# Editing an antibody Fv against a Chthonomonas tetratricopeptide repeat

The target is a tetratricopeptide repeat from Chthonomonas, possibly one domain of a larger protein. Every structure and outcome here comes from computer prediction, with nothing measured in a lab.

Target sequence: MDDPSLKPLAQKYAQAEAALKAHPNDANAKKAYVNAAYNYAHTIEYVSDKLEPVIKYRAALLLYRKALAVDPNNAPCEREKDQIEAIYRTMPGGVPQE

Starting design: VH: QVQLQQSGAELVKPGASVKISCKASGVTNNFFIINWVKQRPGKGLEWIGQIFLLNGRTNYNGKFKGKATLTADKSSSTAYMQLSSLSSEDSAVYFCARRDIFGKKGKQFYWGQGTSVTVSS VL: DIQMTQTTSSLSASLGDRVTISCRASQDIGYNVNWYQQKPDGTVKLLIYYKNKLDSGVPSRFSGSGSGTDYSLTISNLEQEDIATYFCQQLYGEPYTFGGGTKLEIK

Numbering is sequential along each chain, not by an antibody scheme. Residues without a heavy-chain or light-chain label belong to the target.

The starting Fv covers a mostly helical surface. Heavy-chain Phe31, Phe52, Leu54 and Ile101 gather around target Ile87, while heavy-chain Phe102 nestles among Pro53, Val54, Tyr57, Ile87, Tyr88 and Met91. Heavy-chain Arg57 forms salt bridges with Glu78 and Asp82, and heavy-chain Lys104 with Glu52. The light chain reaches His42, Thr43, Val47 and Arg79.

## Round 1

Heavy-chain Ile101Leu + light-chain Lys53Asn ranks higher than the start and becomes the running best. In CDR-H3, the leucine keeps isoleucine's contacts with Gln83 and Ile87 and also reaches Tyr46. In CDR-L2, the shorter asparagine gives up lysine's packing against Val47. Either edit could account for the gain.

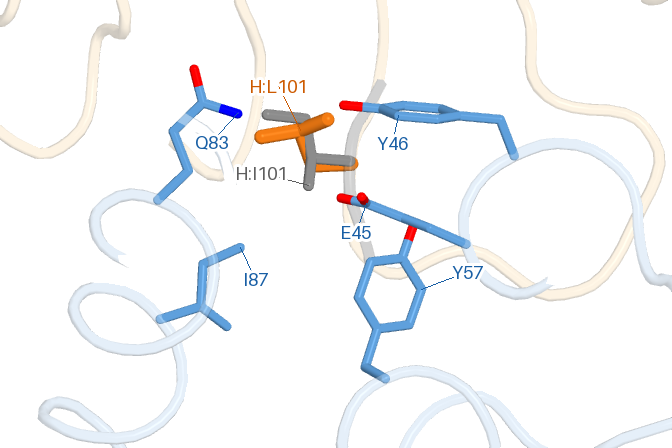
Heavy-chain Ile101Leu near target Tyr46, Gln83 and Ile87, with the old side chain gray, the new one orange and target residues blue. In every panel, a dashed line is a polar contact in that particular model; the text goes by what most predictions agree on, which may be fewer bonds.

## Round 2

Heavy-chain Arg99Lys + light-chain Tyr31Gln ranks far lower and is dropped. The CDR-H3 lysine rests on Tyr46 as arginine does, while the CDR-L1 glutamine trades packing on Val47 for a hydrogen bond to Thr43. Heavy-chain Phe31 also loses Met91. These modest changes do not clearly explain the fall.

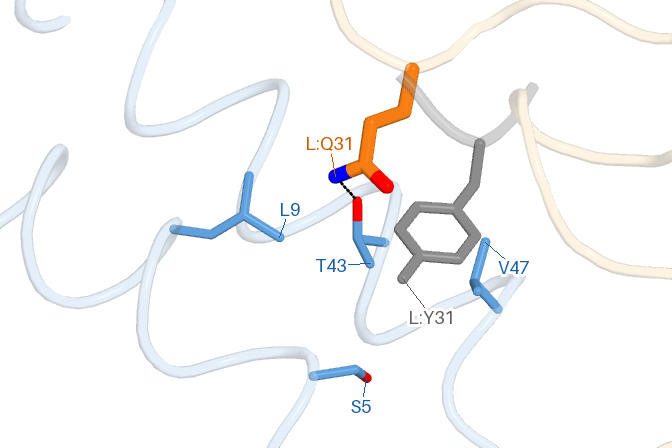
Light-chain Tyr31Gln with target Ser5, Leu9, Thr43 and Val47.

## Round 3

Light-chain Tyr92Glu + Tyr96Leu gives a much poorer predicted binder and is discarded. In the running best, light-chain Tyr92 lies against Tyr38 and Asn39 and hydrogen-bonds to Asn35 and Asn39, while light-chain Tyr96 hydrogen-bonds to Arg79. Without these CDR-L3 rings, the Fv cannot be placed reliably, so its new contacts are unknown.

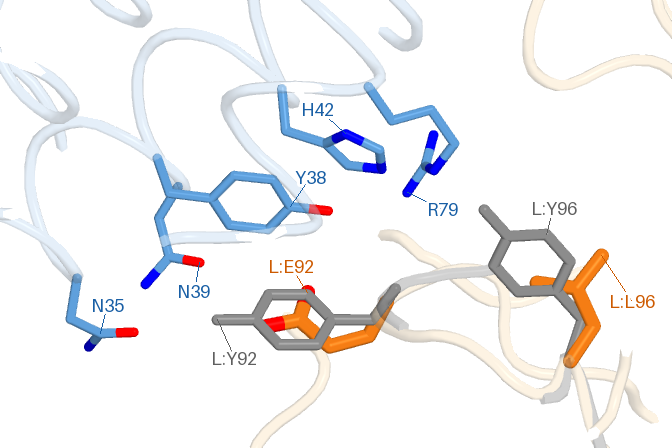
Light-chain Tyr92Glu + Tyr96Leu overlaid on the earlier pose, with target Asn35, Tyr38, Asn39 and Arg79.

## Round 4

Light-chain Asn32Asp ranks higher and is carried forward. The CDR-L1 asparagine hydrogen-bonds to His42; aspartate keeps that bond and adds both a hydrogen bond and packing with Tyr38. A carboxylate of nearly the same size plausibly makes a better acceptor for the tyrosine hydroxyl and histidine ring.

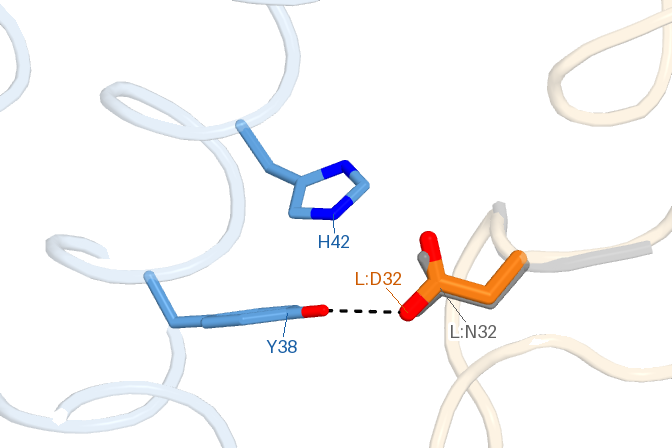
Light-chain Asn32Asp with target Tyr38 and His42, the old binder overlaid on the new pose.

## Round 5

Heavy-chain Lys104Arg + light-chain Tyr92Ile ranks far lower, leaving the running best unchanged. The CDR-H3 arginine preserves the Glu52 salt bridge and the backbone bond to Lys56 but loses Pro53. The isoleucine still meets Tyr38, yet lacks tyrosine's packing on Pro76 and backbone bond to Arg79. Losing the ring may be the larger cost, though neither edit is tested alone.

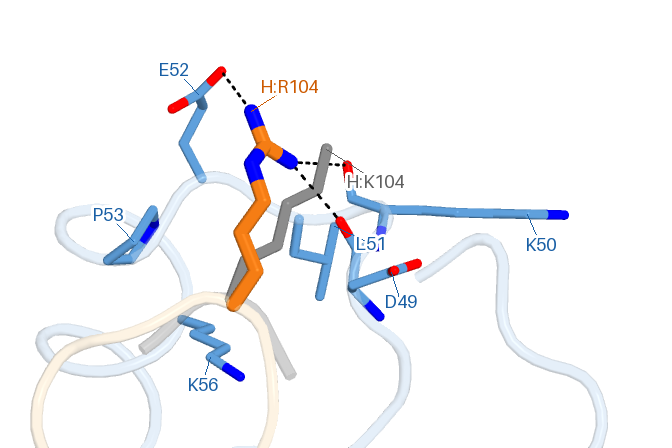
Heavy-chain Lys104Arg with target Asp49, Glu52, Pro53 and Lys56.

## Round 6

Heavy-chain Ile33Val + light-chain Asp32Thr is a poorer predicted binder and is not kept. The CDR-H1 residue only grazes Gln83 before and after. Threonine loses aspartate's hydrogen bonds to Tyr38 and His42 and merely brushes the histidine, making it the likelier cause.

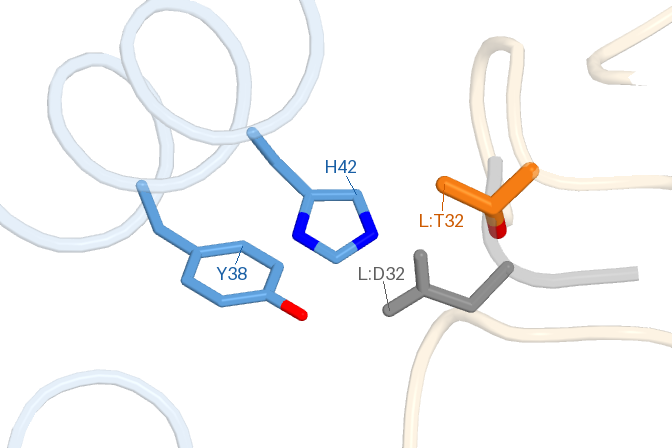
Light-chain Asp32Thr with target Tyr38 and His42.

## Round 7

Heavy-chain Gly103Thr + light-chain Gly30Leu ranks higher and takes over as the running best. The CDR-H3 threonine retains glycine's backbone bond to Lys56 but not the one to Tyr57. In CDR-L1, leucine packs against Asn35 and Tyr38, where glycine has no lasting contact. That added surface may help, although the credit belongs to the pair.

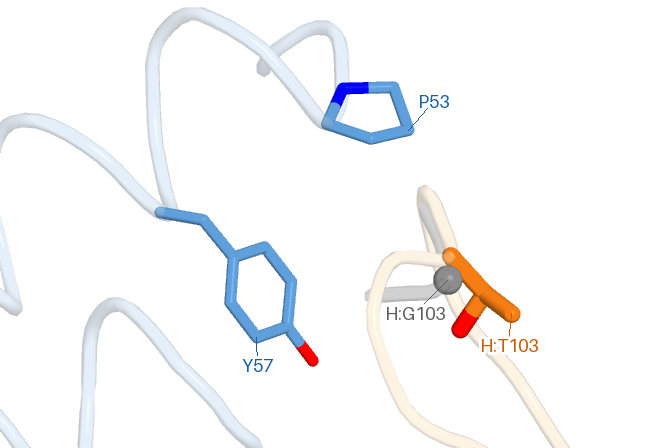
Heavy-chain Gly103Thr with target Pro53 and Tyr57.

## Round 8

Heavy-chain Arg99Phe + light-chain Asp32Thr ranks far lower and is set aside. Phenylalanine takes over arginine's packing on Tyr46, while threonine again forfeits the bonds to Tyr38 and His42. The fall is steeper than in round 6, hinting that the arginine matters too, but the background design also differs.

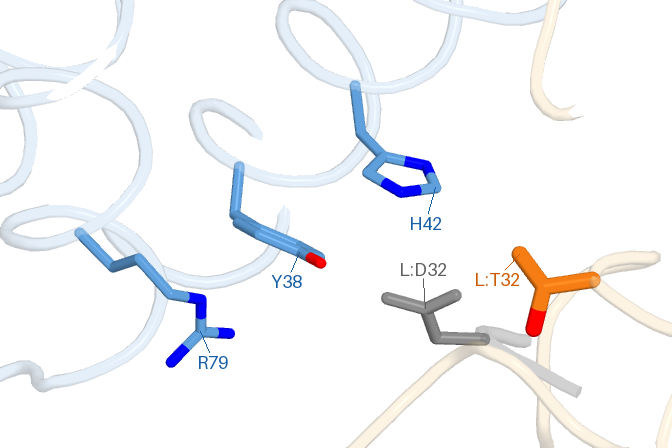
Light-chain Asp32Thr with target Tyr38, His42 and Arg79.

## Round 9

Light-chain Leu30Asn + Tyr50Pro yields a much poorer predicted binder and is dropped. The asparagine leaves leucine's place on Asn35 and Tyr38 to bond with the Ser5 backbone. In CDR-L2, proline replaces neither tyrosine's hydrogen bond to Asn39 nor its packing on His42 and Val47. The Fv shifts, and light-chain Asp32 loses its bond to Tyr38.

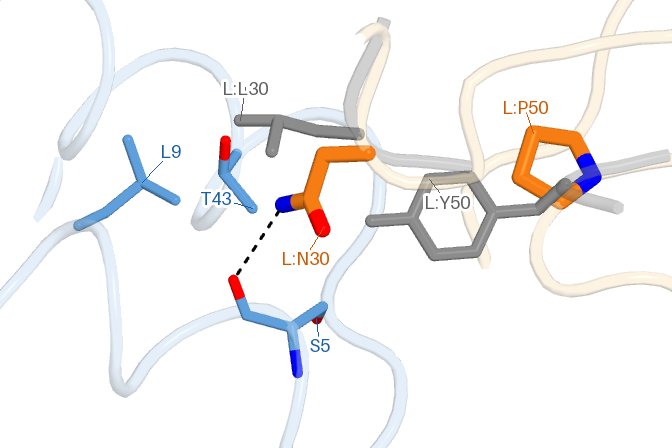
Light-chain Leu30Asn + Tyr50Pro with target Ser5, Leu9 and Thr43, the old binder overlaid on the new pose.

## Round 10

Heavy-chain Arg57Thr + light-chain Tyr96Asn ranks about level, so the running best stays. The CDR-H2 salt bridge to Asp82 disappears, as do the tyrosine's hydrogen bond and packing with Arg79. Neither replacement holds a steady contact. These interactions appear dispensable here, which points suspicion for round 3 toward light-chain Tyr92Glu.

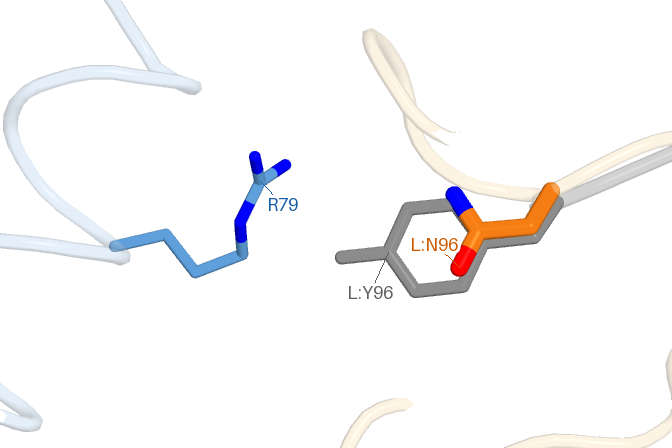
Light-chain Tyr96Asn with target Arg79.

## Round 11

Light-chain Asp32Gln ranks lower and is not kept. Glutamine only skims Asn39 and His42, without aspartate's bonds to Tyr38 and His42, and light-chain Leu30 comes away from Asn35 and Tyr38. The site seems to prefer a short, charged acceptor to a longer, neutral amide.

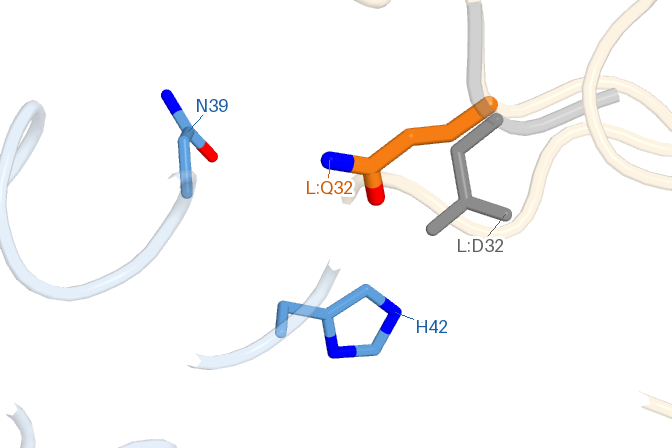
Light-chain Asp32Gln with target Asn39 and His42, the old binder overlaid on the new pose.

## Round 12

Light-chain Tyr49Ser + Tyr92Gly is a far poorer predicted binder and is discarded. The framework serine loses tyrosine's contact with Val47, and the glycine gives up Tyr38, Pro76 and Arg79. Light-chain Leu30 also loses its packing. Removing two large rings probably leaves the light chain poorly supported against these helices.

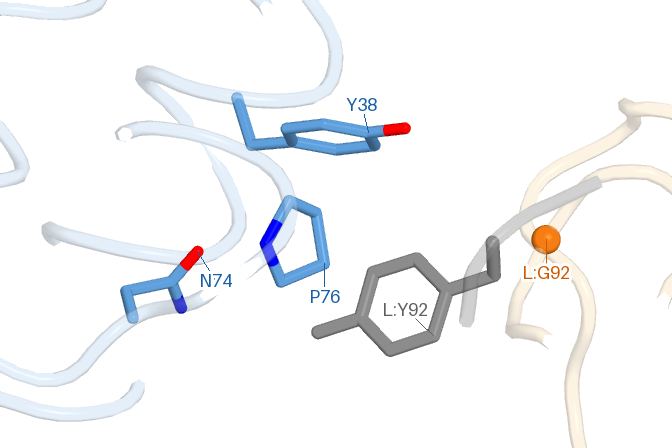
Light-chain Tyr92Gly with target Tyr38, Asn74 and Pro76.

## Round 13

Light-chain Tyr50Met leaves the ranking essentially unchanged and is not adopted. Methionine preserves the packing on His42 and Val47 without the hydrogen bond to Asn39. Set beside the proline of round 9, this suggests that covering the patch matters more than the hydroxyl.

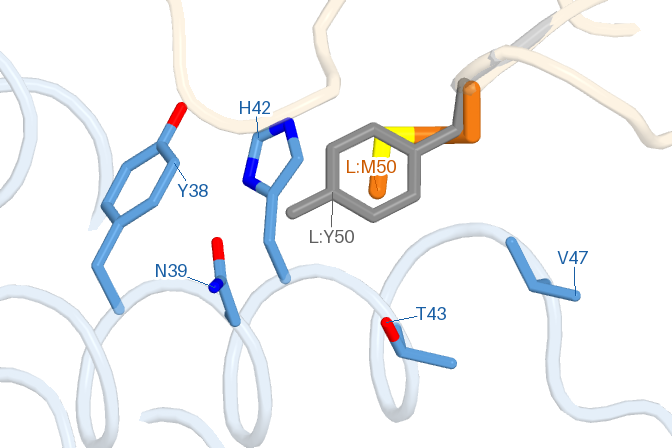
Light-chain Tyr50Met with target Asn39, His42 and Val47.

## Round 14

Heavy-chain Phe102Tyr ranks about the same, and phenylalanine stays. Tyrosine sits among the same residues, Pro53, Val54, Tyr57, Ile87, Tyr88 and Met91, and keeps the backbone bond to Tyr57. This largely hydrophobic pocket apparently tolerates the hydroxyl without benefiting from it.

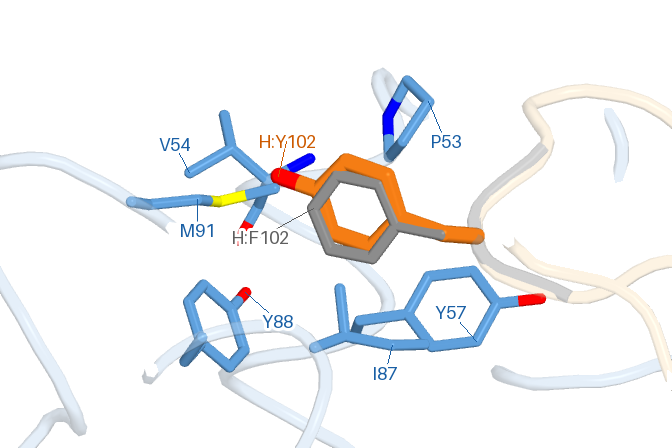
Heavy-chain Phe102Tyr with target Pro53, Val54, Tyr57, Ile87, Tyr88 and Met91.

## Round 15

Heavy-chain Arg99Tyr + light-chain Leu30Ser ranks lower and is dropped. The tyrosine makes only glancing contact with Tyr46, where arginine packs, and the small serine loses leucine's hold on Asn35 and Tyr38. Either loss could contribute.

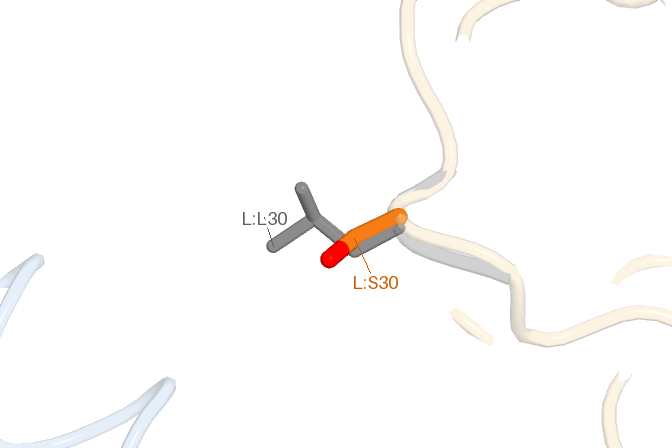
Light-chain Leu30Ser with the old binder overlaid on the new pose and no target residue close enough to draw.

## Round 16

Heavy-chain Leu101Met is a comparable predicted binder, so leucine remains. Methionine keeps Gln83 and Ile87 but lets go of Tyr46, suggesting that the Tyr46 contact gained in round 1 is not essential.

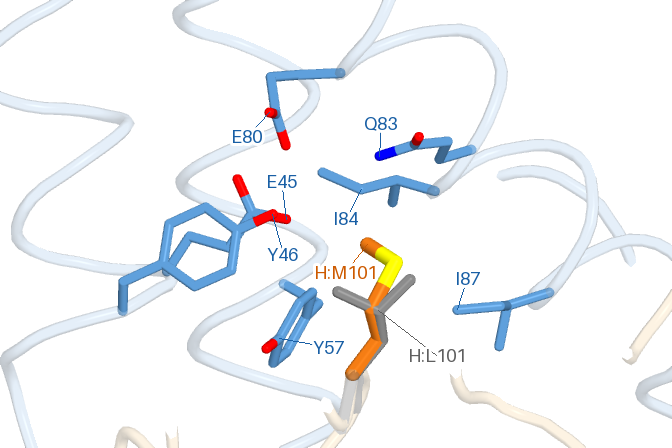
Heavy-chain Leu101Met with target Tyr46, Tyr57, Gln83 and Ile87.

## The best design

The design from round 7 is the overall best, ranking far above the start with a confidently predicted interface. It carries heavy-chain Ile101Leu + Gly103Thr and light-chain Gly30Leu + Asn32Asp + Lys53Asn.

Final design: VH: QVQLQQSGAELVKPGASVKISCKASGVTNNFFIINWVKQRPGKGLEWIGQIFLLNGRTNYNGKFKGKATLTADKSSSTAYMQLSSLSSEDSAVYFCARRDLFTKKGKQFYWGQGTSVTVSS VL: DIQMTQTTSSLSASLGDRVTISCRASQDILYDVNWYQQKPDGTVKLLIYYKNNLDSGVPSRFSGSGSGTDYSLTISNLEQEDIATYFCQQLYGEPYTFGGGTKLEIK

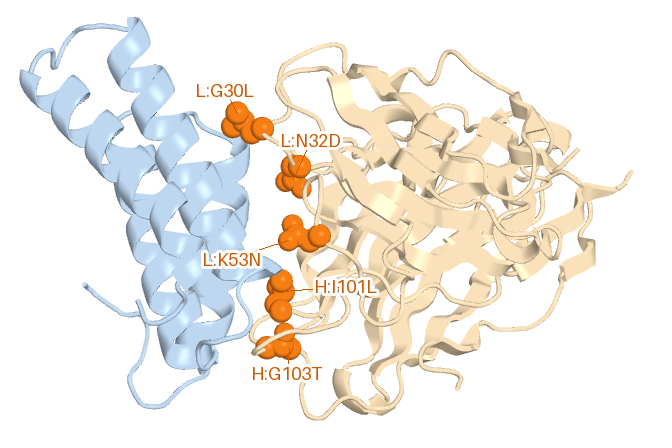
The final complex, with the target pale blue, the binder pale orange and side chains that differ from the start as orange spheres.

## What this target wants

The predictions favor hydrophobic cover around target Ile87. Heavy-chain Phe31, Phe52 and Leu54 supply it, though they are never varied, together with leucine or methionine at heavy-chain 101 and either phenylalanine or tyrosine at heavy-chain 102. Beside them, heavy-chain Lys104 pairs with Glu52.

Around Tyr38 and His42, the clearest preference is aspartate at light-chain 32, which outranks asparagine and glutamine in single edits. The favored designs also have leucine at light-chain 30, tyrosine at light-chain 92, and tyrosine or methionine at light-chain 50 to cover His42 and Val47.

The predictions argue against threonine at light-chain 32, small polar residues at light-chain 30, proline at light-chain 50, and replacing light-chain Tyr92 or heavy-chain Arg99, although all these warnings rest on paired edits. The side-chain contacts of heavy-chain Arg57 and light-chain Tyr96 can be given up together with little predicted cost.